Target: ImmA/IrrE family metallo-endopeptidase

Target sequence: MSTDDILHLTNRLRRKLNLYDRTYFPIVEFIETVLPEIDPKFSYLYVAKNEMPDTYAYFDNVANSIVVREDVYDRALNGSGRDRFTLAHELGHYVLHSSGVQLCRSDGGRVVTYCDPEWQANTFASKLLMPDHLIYTLTPSEISKEFGTSYQAAEIALYKAKKAKLAT

Starting binder sequence: QLPIFGLSSEEFLKFFLKLAKSNPGFFLLFKMLYGVFFGFDFGDDDDDLSEEEYEERRERFLEVMKKYFERRFGR

Predicted structure:
């Protein structure tokens, strides 16, 4: 699944949610309140820090659930760019990997970059939180502030958005 | 006003606007849920809904908004 395929998918999601032209994507509210209304089999679970001290969040494809540590949830609600990105990453796994089937095959047992599930989930999170059409004329600082992401994530997203615009 | 709020539209709108002023996430949640309950994802055109079907969607929409409010502000 290419970067363009993921961008099309995340833009379609934003359109369905009436957020195509909005900067801030309310990731916590979407997963907690909206997604269960779209998918009745989906659930969003909170766990105490001592129950998974080494893991911030994960997608459980057997249970069809995003499981999040309570401190991560609280910080994301309060605007933490890292924790918001963590949740968007797990949403990427829900959207792209819920069947447990790889979206493309490995060559000779090696996974190429855009067949890597973790790369796909990161790209999904980046494009959902920072859509190319909204960011390509902004600075990383403006993106980080307006879209609620880290400066480093904004820098990477902007670089990729400008690179893609030059290729068209 | 918005047809999805068949309760006193003025009263609910005033409450909603007050929440939106103090919680931008609430306003964005409203936009998302409006799209889900009354937009493309229901399947049929909203213009074709019976009054009963429309009322059922409106009741669920309000219930979800109320649950969100209680979670965010009732703690």
């Amino acid at each position: 699944m290419s970067t363009d395929d993921i961008l099309h998918l995340t833009n379609r999601l934003r359109r369905k949610l009436n957020l195509y032209d909005r900067t801030y994507f309310p990731i916590v509210e979407f997963i907690e309140t909206v997604l269960p209304e779209i998918d009745p089999k989906f659930s969003y679970l909170y766990v105490a820090k001592n129950e998974m001290p080494d893991t911030y969040a994960y997608f459980d494809n057997v249970a069809n659930s995003i499981v999040v540590r309570e401190d991560v949830y609280d910080r994301a609600l309060n605007g933490s760019g890292r924790d918001r990105f963590t949740l968007a990453h797990e949403l990427g796994h829900y959207v792209l990997h819920s069947s447990g089937v790889q979206l493309c095959r490995s060559d000779g047992g090696r996974v190429v970059t855009y067949c890597d599930p973790e790369w796909q989930a990161n790209t999904f999170a980046s494009k959902l939180l920072m859509p190319d059409h909204l960011i390509y004329t902004l600075t990383p600082s403006e993106i980080s502030k307006e879209f609620g992401t880290s400066y480093q994530a904004a820098e990477i997203a902007l670089y990729k958005a400008k690179k893609a615009k030059l290729a068209t | 006003q918005l047809p999805i709020f068949g309760l006193s539209s003025e009263e609910f709108l005033k409450f909603f606007l007050k929440l939106a002023k103090s919680n931008p996430g609430f306003f964005l949640l409203f936009k998302m849920l409006y799209g889900v309950f009354f937009g493309f994802d229901f399947g049929d055109d909203d213009d074709d809904l019976s009054e009963e079907e429309y009322e059922e969607r409106r009741e669920r929409f309000l219930e979800v908004m109320k649950k969100y409010f209680e979670r965010r502000f009732g703690r």

All structures here were computed, and the effects on binding are predictions that no experiment has checked.

## Mutant 1: Leu29Phe/Leu33Asn

The starting binder served as the first template. On its second helix, Leu29 rested against target Thr33 and Leu33 against target Val34. The mutant scored far below the template and was dropped. It could not be placed reliably on the target. Polar asparagine probably suited the valine poorly, though the bulkier phenylalanine may also have interfered.

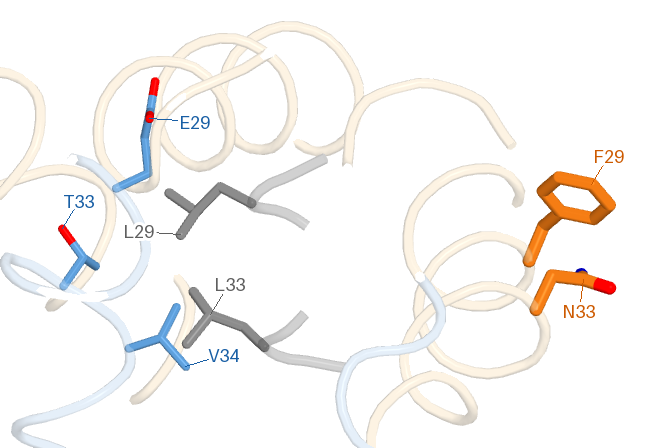
Leu29Phe/Leu33Asn, with old side chains in gray, new ones in orange, and target Glu29, Thr33 and Val34 in blue. Throughout, dashed lines are the polar contacts of just the one model drawn; the discussion ignores those that don't recur across predictions.

## Mutant 2: Met32Lys/Leu33Met

Binder Met32 lay among target Leu17, Leu19, Pro26, Glu29, Phe30 and Val34, with binder Leu33 also touching that valine. Together, the mutations were expected to hurt binding badly. No dependable binding arrangement emerged. A likely cause was the cost of burying lysine's charge in a mostly hydrophobic pocket, although Leu33Met was not tested separately.

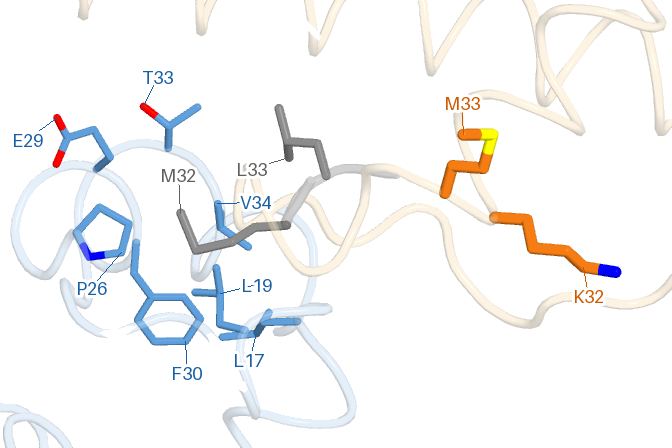
Met32Lys/Leu33Met among target Leu17, Leu19, Pro26, Phe30 and Val34.

## Mutant 3: Phe37His

Phe37, on binder helix 2, leaned against target Glu37. With histidine there, the design scored far below the template, and its position on the target became uncertain. Histidine kept a ring but was smaller and more polar, suggesting that phenylalanine's broad nonpolar face mattered, either for covering the glutamate's carbon chain or for supporting the binder's fold.

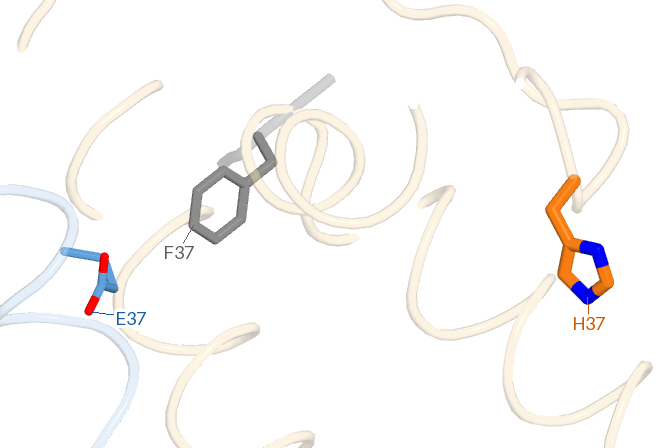
Phe37His beside target Glu37.

## Mutant 4: Asp41Ile/Val64Gln

Binder Asp41 sat in a loop without lasting target contact, while Val64, on helix 4, touched target Glu37. This pair was expected to hurt considerably. Modeling gave no trustworthy complex. Glutamine may have been too long and polar for the valine's place, but an effect of isoleucine on the loop could not be excluded.

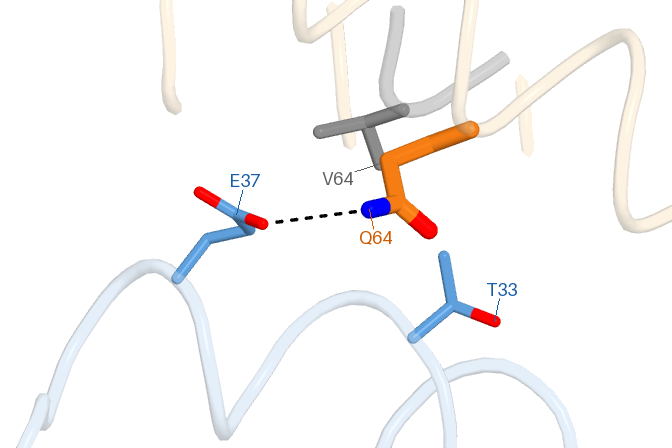
Val64Gln near target Thr33 and Glu37.

## Mutant 5: Gly25Ala/Tyr34Ala/Val36Thr

Along binder helix 2, Gly25 grazed target Glu29, Tyr34 grazed target Asn18, and Val36 sat against target Ile38. The combination scored far below the template. It had no well-defined placement. Threonine may have brought an unwelcome hydroxyl to a hydrophobic contact, and removing the tyrosine ring may have loosened the binder itself.

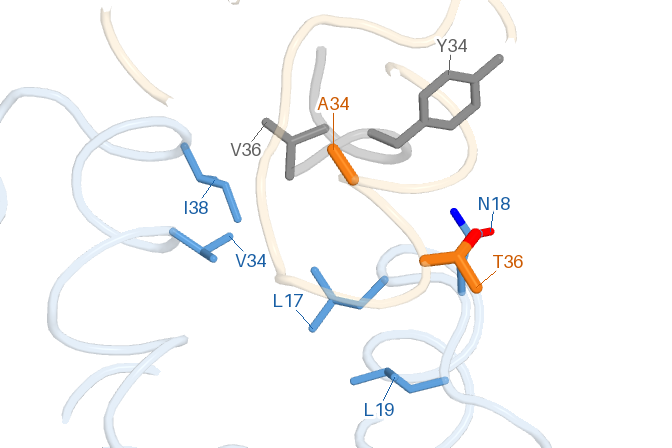
Val36Thr and Tyr34Ala with target Leu17, Asn18, Leu19, Val34 and Ile38.

## Mutant 6: Lys31Arg/Phe42Glu/Asp47Lys

Lys31, on binder helix 2, lay against Asn18 in a target loop and hydrogen-bonded to it, including to its backbone. Binder Phe42, in a loop, and Asp47, on helix 3, made no consistent target contact. The mutant scored above the template and replaced it.

Arg31 kept the Asn18 interactions and also reached target Arg22, despite their like charges. Glu42 and Lys47 stayed off the interface. Arginine's flat guanidinium group may have added useful packing, but the gain could not be assigned to one mutation.

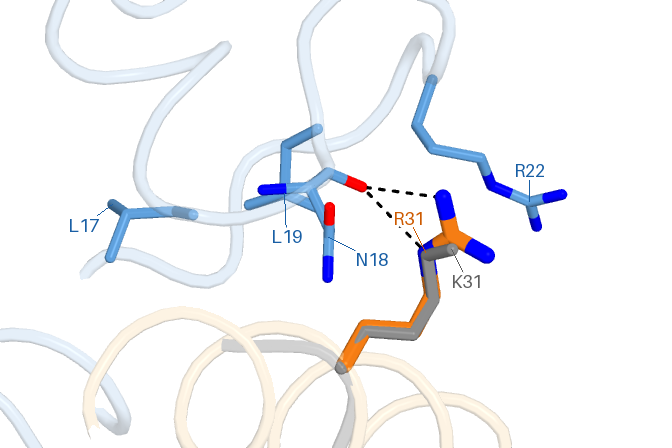
Lys31Arg with target Leu17, Asn18, Leu19 and Arg22.

## Mutant 7: Gly25Val/Arg71Lys

Binder Gly25 only brushed target Glu29. Arg71, on helix 4, formed a salt bridge with target Glu32 and a hydrogen bond with target Thr33. These mutations were expected to help, and both were carried forward.

Val25 now packed against Glu29, while Lys71 kept the salt bridge and hydrogen-bonded to target Tyr46 instead. Binder Leu28 also picked up contact with target Arg22. Valine plausibly filled space that glycine had left open, while lysine preserved the charge pairing.

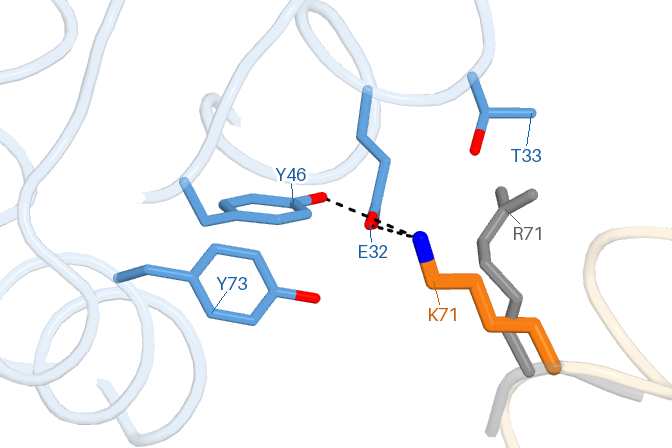
Arg71Lys with target Glu32, Thr33, Tyr46 and Tyr73.

## Mutant 8: Val25Ser/Lys71Ser/Arg72Leu

In the new template, Val25 touched target Glu29, and Lys71 and Arg72 both paired with target Glu32. Lys71 also reached target Tyr46, and Arg72 target Leu77. The mutant scored below the template and was set aside.

Ser25 scarcely met Glu29, Ser71 and Leu72 had no lasting target contacts, and binder Leu28 lost its packing against target Arg22 and Tyr24. Reduced packing and the missing positive charges probably both contributed.

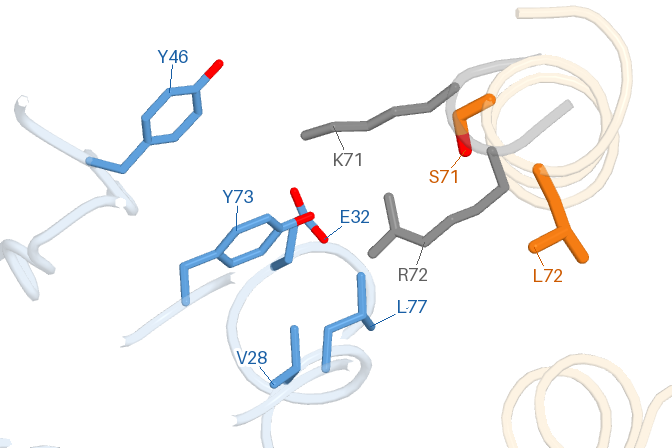
Lys71Ser/Arg72Leu with target Glu32, Tyr46, Tyr73 and Leu77.

## Mutant 9: Leu28Phe

Leu28, on binder helix 2, nestled among target loop residues Leu19, Arg22, Tyr24 and Pro26. Phenylalanine here was expected to hurt greatly. The ring retained the other contacts but lost Leu19. That modest change did not fully explain so large a drop; perhaps a rigid ring fitted this hollow less well than branched leucine.

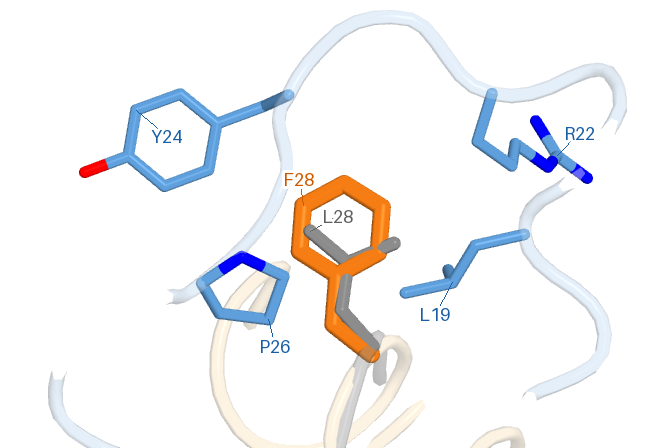
Leu28Phe among target Leu19, Arg22, Tyr24 and Pro26.

## Mutant 10: Tyr34Trp/Arg60Asn/Lys71Leu

Binder Tyr34 skimmed target Asn18. On helix 4, Arg60 formed a salt bridge with target Glu37, and Lys71 engaged target Glu32 and Tyr46. The resulting design scored below the template.

Trp34 and Asn60 made no persistent target contact, and Leu71 touched Glu32 without the salt bridge or the Tyr46 hydrogen bond. Binder Asp41 gained a salt bridge with target Lys16, apparently too little to offset the charge pairs lost from helix 4.

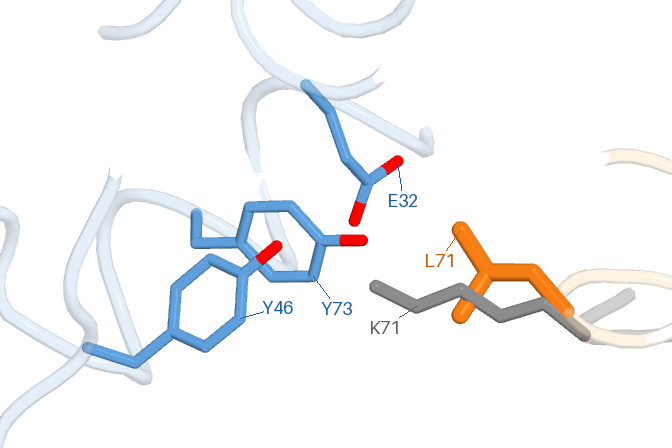
Lys71Leu with target Glu32, Tyr46 and Tyr73.

## Mutant 11: Arg31Lys/Val64Ala/Arg72Asn

Binder Arg31 contacted target Asn18 and Arg22, Val64 touched target Glu37, and Arg72 reached target Glu32 and Leu77. The set was expected to hurt severely. No reliable complex was predicted. Since lysine at position 31 had been compatible with the starting interface, the shortened helix 4 side chains seemed the likelier cause.

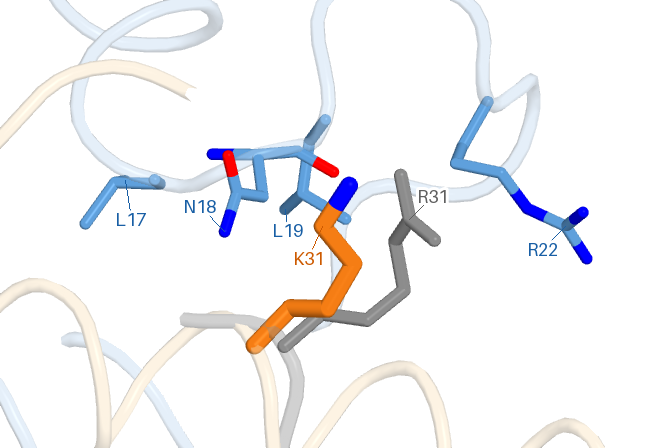
Arg31Lys beside target Leu17, Asn18, Leu19 and Arg22.

## Mutant 12: Phe12Leu/Leu33Asn

Phe12, on binder helix 1, had no regular target contact, whereas Leu33 covered target Val34. This mutant scored far below the template. Its docking was uncertain, as with mutant 1, which shared Leu33Asn. The repetition pointed toward a need for nonpolar packing at binder position 33, though that mutation was never isolated.

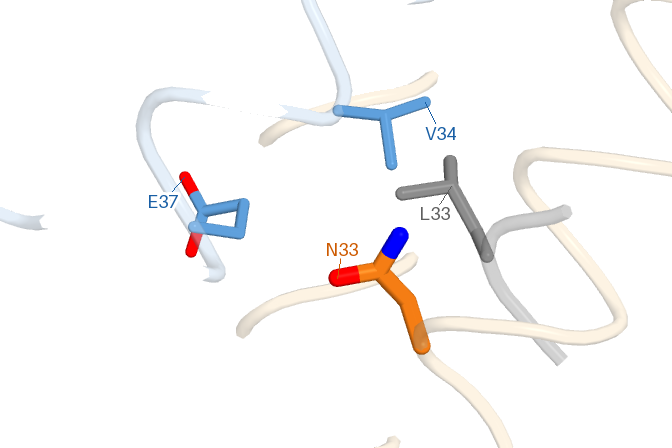
Leu33Asn near target Val34 and Glu37.

## Mutant 13: Met32Val/Gly35Ser

Binder Met32 filled the target's hydrophobic pocket, and Gly35, a helical turn away, lightly touched target Lys16 and Asn18. Changing both was expected to hurt substantially.

Val32 still met target Leu17, Leu19 and Val34 but no longer reached Pro26, Glu29 or Phe30. Ser35 packed against target Leu17. Binder Leu28 lost target Pro26, binder Leu29 lost target Thr33, and binder Arg31 rearranged its hydrogen bonding to target Asn18. Valine was probably too short for the pocket, though serine's share remained unknown.

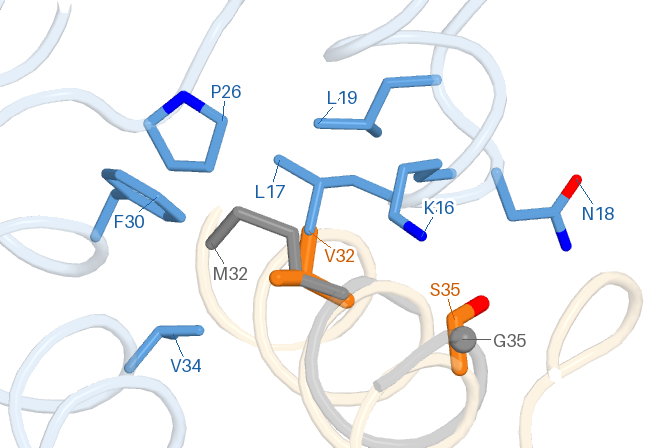
Met32Val/Gly35Ser with target Leu17, Leu19, Pro26, Phe30 and Val34.

## Mutant 14: Leu33Lys/Val36Met/Lys71Arg

Binder Leu33 and Val36 lay against target Val34 and Ile38 respectively, while Lys71 engaged target Glu32 and Tyr46. The mutant scored far below the template, with no convincing placement. Arginine had already been accommodated at position 71, so suspicion fell on the charge at 33 and the longer side chain at 36.

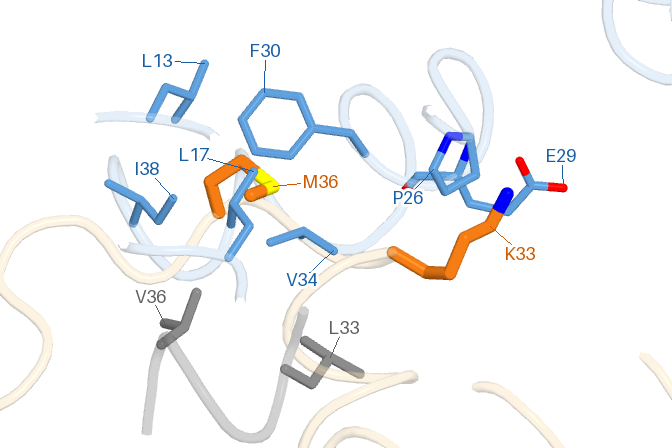
Leu33Lys/Val36Met with target residues including Leu17, Phe30, Val34 and Ile38.

## Mutant 15: Leu19Phe

Binder Leu19, on helix 1, had no sustained contact with the target. Phenylalanine in its place was expected to help, and this mutant became the template. Phe19 also stayed off the target, and binder Lys71 lost its hydrogen bond to target Tyr46. The contacts did not explain the gain; better packing within the binder was one possibility.

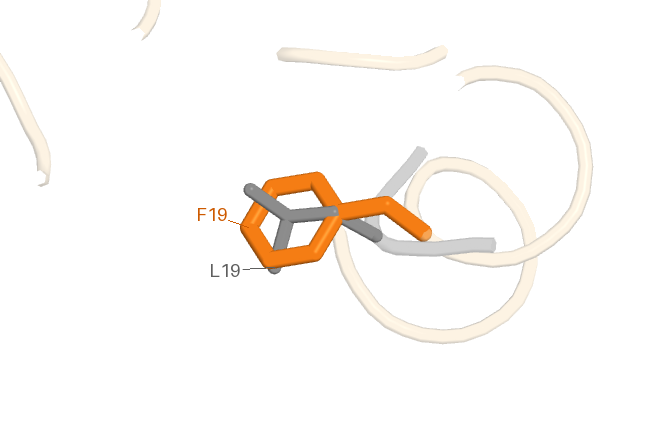
Leu19Phe in the binder, with no target residue near enough to draw.

## Mutant 16: Arg72Gln

In this template, Arg72 formed a salt bridge with target Glu32, hydrogen-bonded to target Tyr73 and lay against target Leu77. The glutamine mutant scored below it, so arginine stayed. Gln72 held none of those contacts, suggesting that arginine's reach and positive charge were useful here.

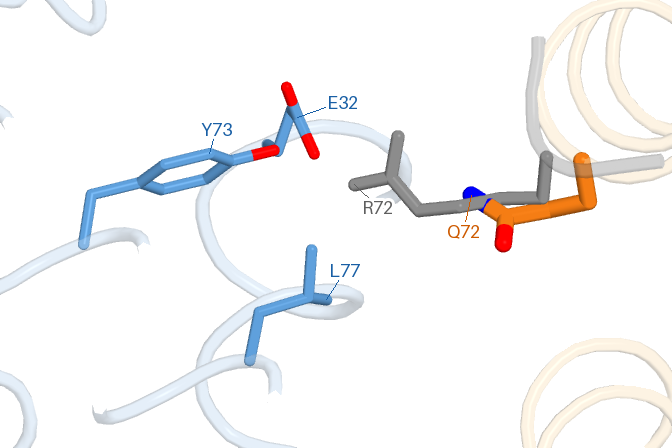
Arg72Gln with target Glu32, Tyr73 and Leu77.

## Mutant 17: Leu29Val/Phe37His

Binder Leu29 touched target Thr33, and binder Phe37 touched target Glu37. The double mutation was expected to hurt heavily. The binder found no clear position on the target. Phe37His alone had done the same in mutant 3 and may have sufficed here, leaving valine's effect unresolved.

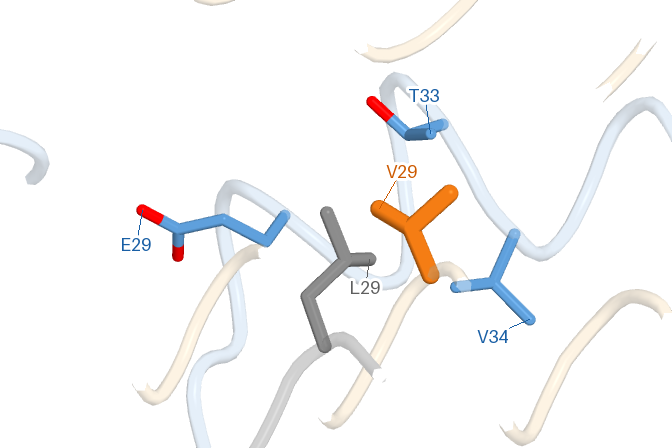
Leu29Val beside target Glu29, Thr33 and Val34.

## Mutant 18: Phe12Leu/Gly35Ala/Glu59Ala

Binder Gly35 made only glancing contact with target Lys16 and Asn18. Neither Phe12 on helix 1 nor Glu59 on helix 4 touched the target consistently. The mutant scored above the template and was kept.

Ala35 packed against target Leu17, while Leu12 and Ala59 remained off the interface. Binder Arg31 altered its hydrogen bonding to Asn18 and stopped packing against target Arg22, and binder Met32 lost target Glu29. Alanine at 35 may have added hydrophobic contact and steadied the helix, though it was not tested alone. The tolerance of Phe12Leu further implicated Leu33Asn in mutant 12.

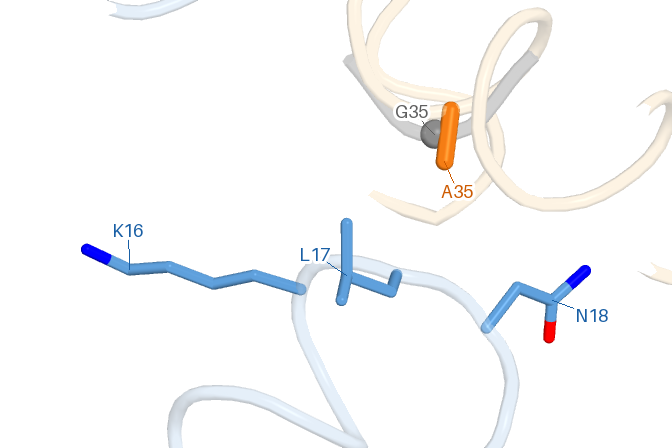
Gly35Ala beside target Lys16, Leu17 and Asn18.

## Final design

Mutant 18 was the best overall. It scored far above the starting binder, had a confidently predicted interface, and carried Phe12Leu/Leu19Phe/Gly25Val/Lys31Arg/Gly35Ala/Phe42Glu/Asp47Lys/Glu59Ala/Arg71Lys.

Final sequence: QLPIFGLSSEELLKFFLKFAKSNPVFFLLFRMLYAVFFGFDEGDDDKDLSEEEYEERRARFLEVMKKYFEKRFGR

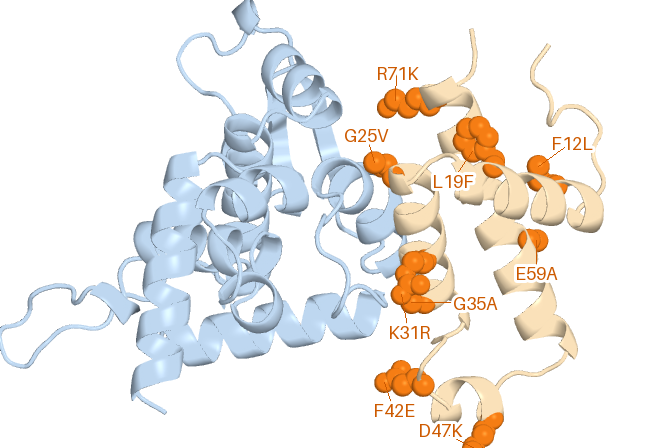
The final complex, with the target in pale blue, the binder in pale orange, and side chains changed from the start as orange spheres.

## What the predictions favored

The predictions favored a closely fitted hydrophobic face on binder helix 2. At its center, long, flexible Met32 reached target Leu17, Leu19, Pro26, Phe30 and Val34. Around it, binder Leu28 met target Arg22, Tyr24 and Pro26, while binder Leu29, Leu33, Val36 and Phe37 covered target Thr33, Val34, Ile38 and Glu37 respectively. Small nonpolar side chains at binder positions 25 and 35, and arginine at 31 hydrogen-bonding to target Asn18, each belonged to a favorable combination.

On helix 4, the preference was for positive side chains facing target glutamates: Arg60, alongside compact Val64, at Glu37, and Lys71 and Arg72 near Glu32. Away from the interface, phenylalanine was preferred to leucine at binder position 19.

The clearest things to avoid, each tested alone, were phenylalanine at binder position 28, histidine at 37 and glutamine at 72. Combined mutations also argued against polar or charged residues at 32, 33, 36 and 64, a short side chain at 32, and removing the positive charges from helix 4.